The target is a YfiR family protein from an unclassified Rheinheimera.

Target sequence: MTRRSEIKVKPQLRAPKTRTLFVLLAGFCLALTGKTAAESALDQQKFIGVQAAYIFNLARFVQWPALGSSTFQICLLGELQQKLTTQLQQGTKDKTIQSLPVQILAIDPALLSQAEAEQQLQQCRVLYLMVDPAETGWALLAQLKQPQILRIAAPQVTSQHFSQVDLVFEQGRILLYLNSDSLQQSGLQVNPALLSIARQRTKS

Starting minibinder: MVSIDEIAKILYKEIKGGEEEFSDKLIVLIVEFYFDEDDDLYTIKGFVEYDNKFYKFELEIDEDGEVYSIEVEEIE

Nothing here was measured: all structures and effects on binding are computed predictions.

## Candidate 1: I15V

I15V shortens a hydrophobic side chain in the binder's first helix. The starting sequence, our first working design, has no reliable placement on the target, so I15 has no known partners. The mutation seems to leave predicted complex formation unaffected and is dropped. The placement stays uncertain.

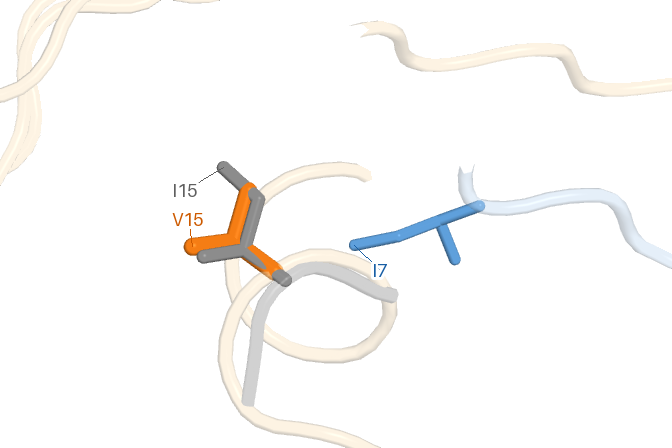
I15V near target I7, with the binders overlaid, the old side chain in gray, the new one in orange and target residues in blue. These views use one predicted model apiece and draw its polar contacts as dashes; the description keeps to bonds found in a majority of the models.

## Candidate 2: E32Y

E32Y replaces an acid on the binder's first strand, its partners unknown, with an aromatic ring. The result is a poorer predicted binder than the working design. The lost charge or added bulk may matter, but there is no dependable complex to check.

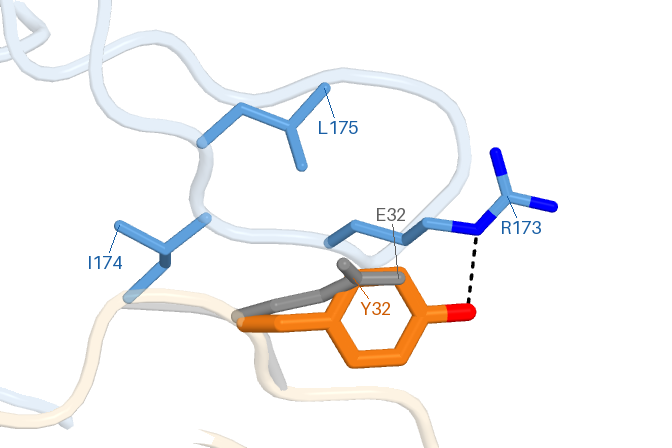
E32Y in overlay, with target R173, I174 and L175.

## Candidate 3: K16D

K16D reverses a charge in the binder's first helix, where no contacts can be assigned. Our model estimates that binding does not change. The binder still has no settled position, and K16 stays.

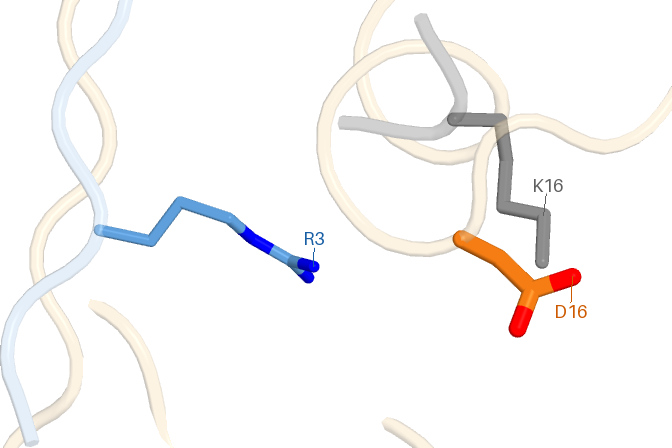
K16D with target R3.

## Candidate 4: D39E

D39E lengthens an acidic binder loop residue with no established partner. Predicted complex formation seems unaffected. This conservative swap leaves the docking unresolved and is set aside.

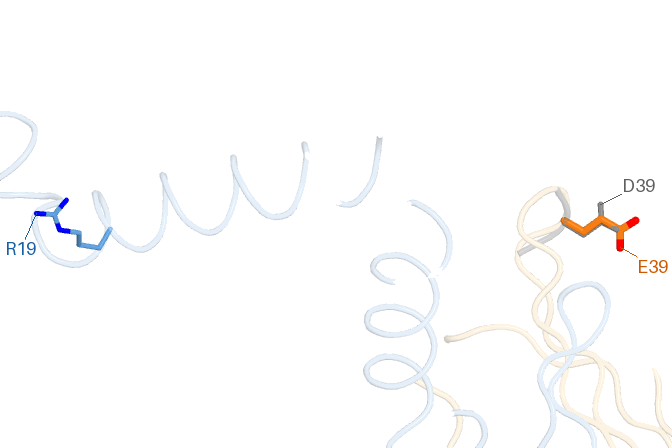
D39E with target R19.

## Candidate 5: E73L

E73L trades an acid on the binder's fourth strand, also without known contacts, for a hydrophobic residue. It makes an equivalent binder in the prediction. No clear interface emerges, so E73 remains.

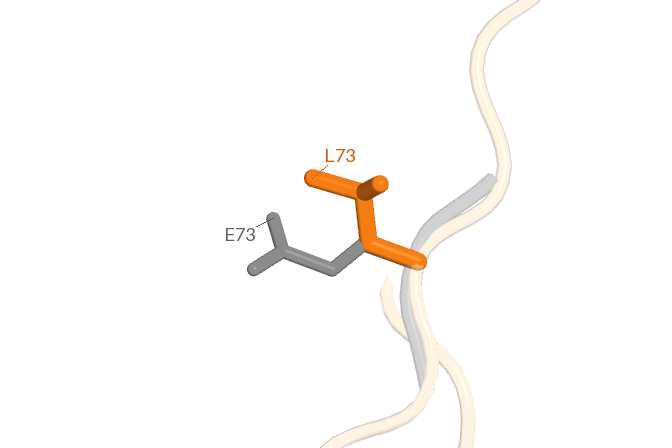
E73L in overlay, with no target residue near enough to draw.

## Candidate 6: L29S

L29S puts a small polar residue on the binder's first strand, replacing a leucine whose partners are uncertain. Our model estimates that it diminishes binding, and L29 stays. Losing hydrophobic surface could hurt folding or docking, though no trustworthy contacts show which.

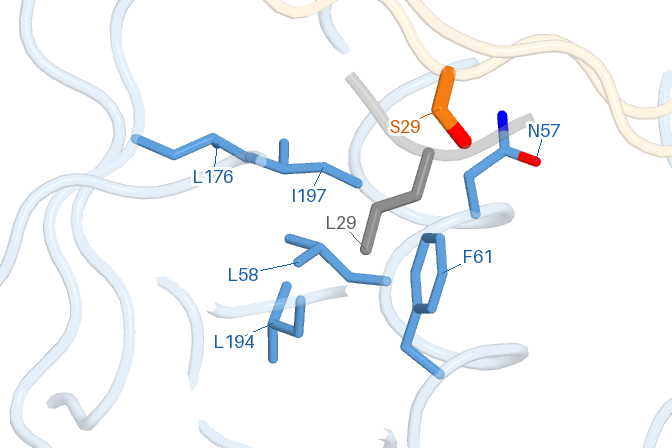
L29S among target N57, L58, F61, L176, L194 and I197.

## Candidate 7: V72I

V72I adds a carbon to a residue on the binder's fourth strand that has no assignable contacts. It seems to make no real difference to modelled complex formation. The placement is still unreliable, and the mutation is dropped.

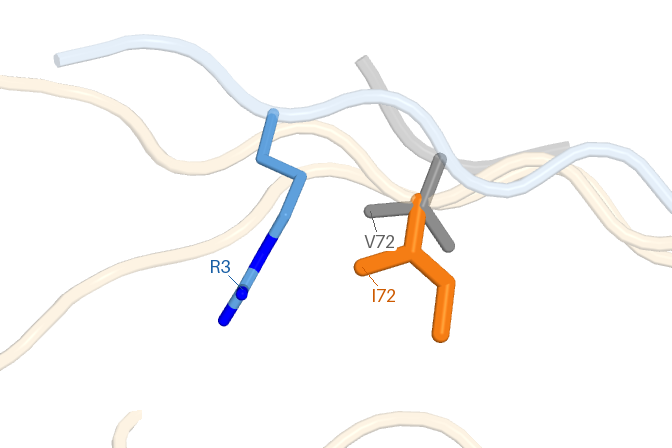
V72I with target R3.

## Candidate 8: F54L

F54L exchanges an aromatic ring on the binder's third strand, its partners unknown, for a smaller, branched side chain. This makes a far better predicted binder and becomes the working design.

The binder now docks in a defined way, with L54 against target F61, A193 and L194. Leucine suits this hydrophobic patch and may fit where the rigid ring could not. Without a reliable earlier complex, that remains an inference.

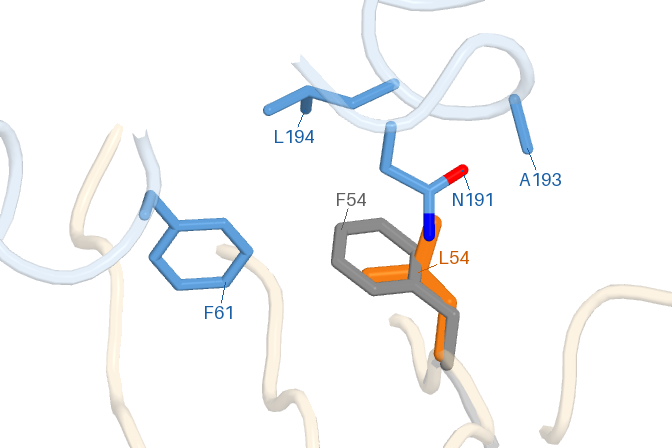
F54L in overlay, with target F61, N191, A193 and L194.

## Candidate 9: E37D

E37D shortens a binder loop residue that lies near another negative charge, target E39. Our model estimates that it sharply diminishes binding, so E37 stays.

The defined docking is lost. Aspartate holds the same charge closer to the backbone and might alter the loop's shape, but the contacts do not explain so large an effect.

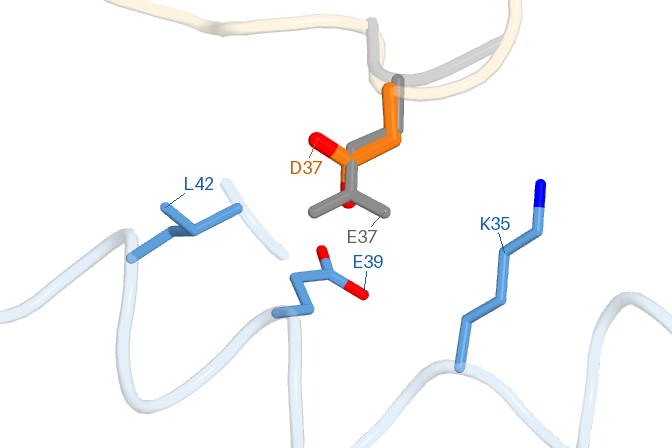
E37D laid onto the earlier pose, with target K35, E39 and L42.

## Candidate 10: I27Y

I27Y introduces an aromatic ring on the binder's first strand, where isoleucine rests against target R60 and F61. Relative to the working design, it seems to strongly disfavor predicted complex formation and is discarded.

The binder can no longer be placed reliably. Perhaps tyrosine's broad, stiff ring is hard to accommodate beside those residues.

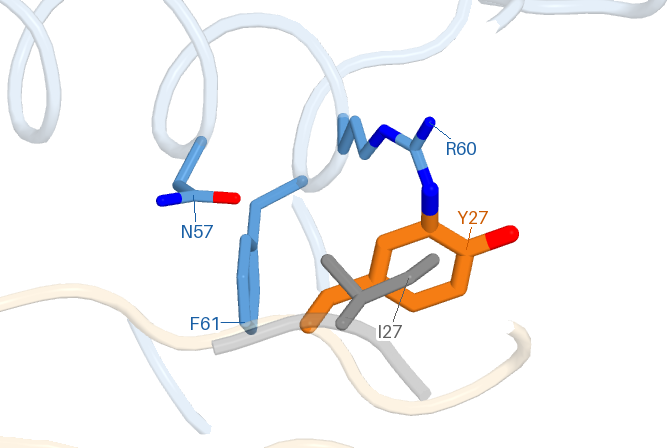
I27Y with target N57, R60 and F61.

## Candidate 11: I4M

I4M swaps a branched side chain for a flexible one near the binder's N terminus, where I4 touches target N57. It makes a better predicted binder and joins F54L in the working design.

M4 lies against target A53. Elsewhere, binder L29 now meets target N57, the backbone of binder F33 hydrogen bonds to target Y54, and binder E49 hydrogen bonds to target N191. Methionine's flexibility may let the wider interface settle.

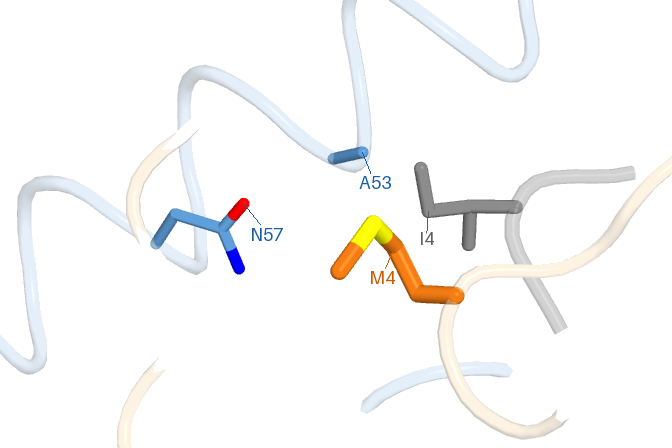
I4M with target A53 and N57.

## Candidate 12: F33M

F33M removes a ring from the binder's first strand. F33 presses against target V50, while its backbone hydrogen bonds to target Y54 and to the backbone of target I174. Our model estimates that binding falls steeply, so F33 is retained.

No dependable docking survives. Methionine can make the same backbone bonds, which suggests that the ring helps hold the strand where those bonds can form.

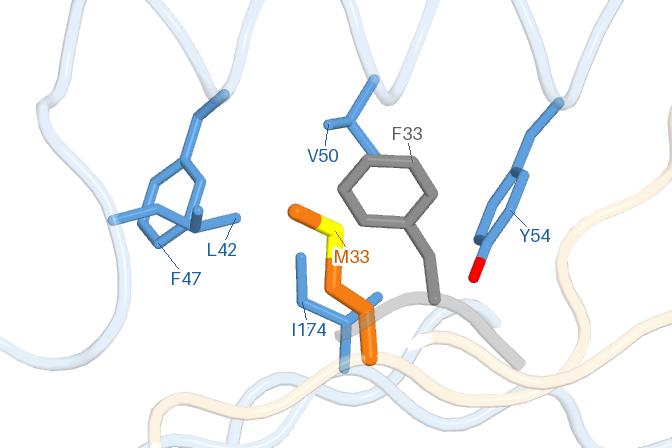
F33M with target L42, F47, V50, Y54 and I174.

## Candidate 13: E76Q

E76Q neutralizes the binder's C-terminal side chain, which only grazes target A193. Predicted complex formation seems unaffected, and E76 stays. Q76 makes no lasting target contact, so this charge probably matters little.

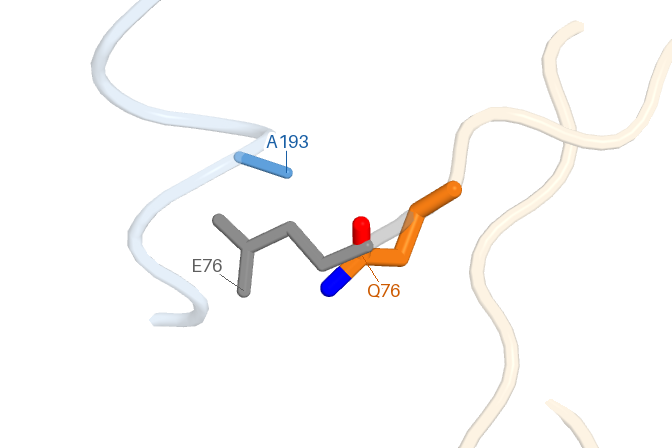
E76Q with target A193.

## Candidate 14: F22Q

F22Q makes a binder loop residue polar, at a spot with no consistent target contact. The result is an equivalent predicted binder and is not carried forward. Q22 finds no stable partner either, which likely explains the tolerance.

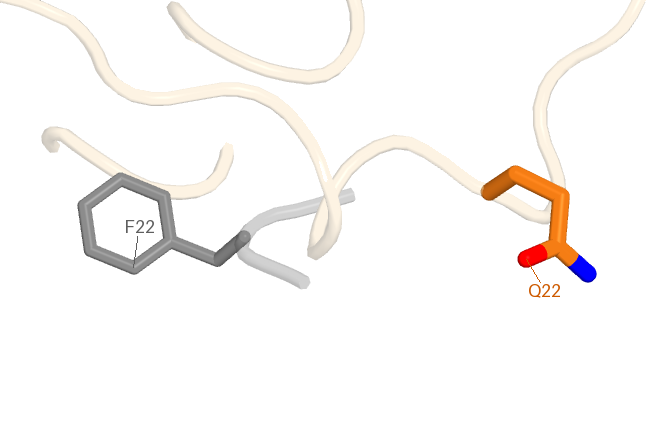
F22Q in overlay, with no target residue within drawing range.

## Candidate 15: I27R

I27R places a long, positively charged side chain where binder I27 meets target R60 and F61. Our model estimates that it greatly boosts binding, and it enters the working design.

R27 lies against the same residues, with no salt bridge. A positive charge beside target R60 looks unpromising, but arginine's flexible hydrocarbon stem and flat tip can pack against rings and other arginines, perhaps fitting where tyrosine could not.

Other contacts shift too. Binder M4 leaves target A53 for A52 and F56 and gains a backbone hydrogen bond to target N57, while binder L29 loses target N57 and L58. Some of the benefit may come from this repositioning.

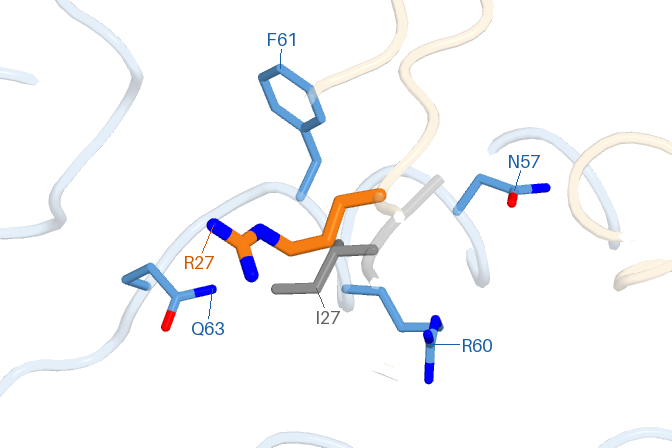
I27R with target N57, R60, F61 and Q63.

## Candidate 16: R27S

R27S cuts back the binder side chain that spans target R60 and F61. Relative to the working design, it seems to disfavor predicted complex formation, so R27 stays.

S27 keeps F61 but loses R60. Binder L29 and L54 pick up target L58 and A193, respectively, without making up the difference. Serine is probably too short to cover this surface.

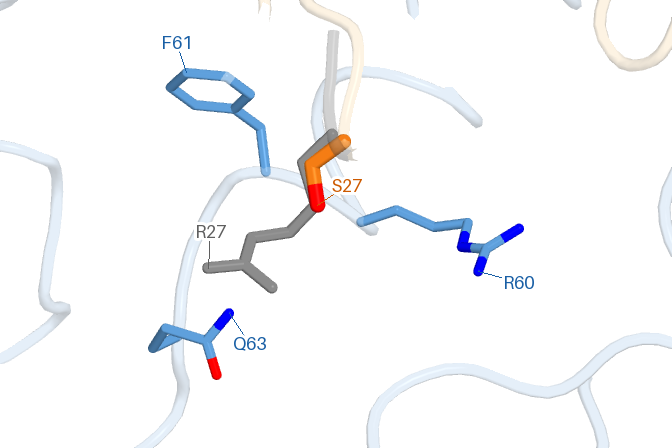
R27S with target R60, F61 and Q63.

## What this target wants

The best design carries I4M+I27R+F54L. Its modelled interface is well defined, and it is predicted to bind far better than the start.

Final sequence: MVSMDEIAKILYKEIKGGEEEFSDKLRVLIVEFYFDEDDDLYTIKGFVEYDNKLYKFELEIDEDGEVYSIEVEEIE

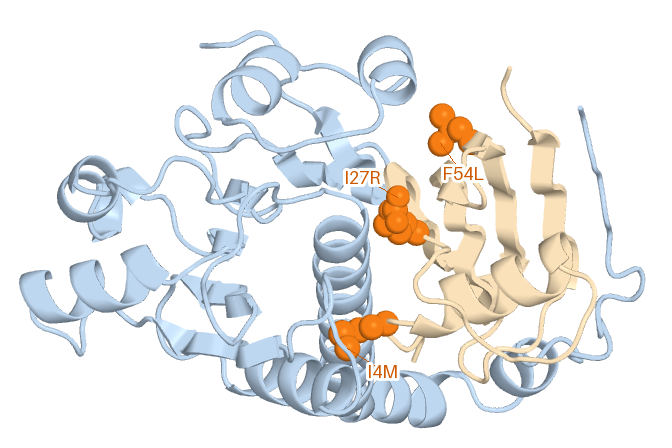
The final complex, with the target pale blue, the binder pale orange and the side chains of I4M+I27R+F54L as orange spheres.

The predictions favor an interface built around the binder's first strand. Binder V31 and F33 pair backbone to backbone with target L176 and I174, and F33 also packs against target V50 and Y54. Binder L29 covers target F61 and L194, while binder E32 forms salt bridges with target R173 and R199. In hindsight, these contacts may explain the preference for leucine at 29, an acid at 32 and a ring at 33. Further salt bridges, from binder D5 to target K95 and binder E63 to target K46, remain untested.

Around that strand, the predictions favor flexible methionine at binder position 4, nestled among target A52, F56, L88, G91 and T92, and long, pliable arginine at 27, across target R60 and F61. They also strongly prefer leucine to phenylalanine at 54. L54 initially meets the hydrophobic patch around target L194 but is not among the final contacts, so its role may be partly indirect.

The binder changes to avoid, according to the model, are tyrosine at 27 or 32, serine at 27 or 29, methionine at 33, and even the seemingly mild shortening of E37 to aspartate.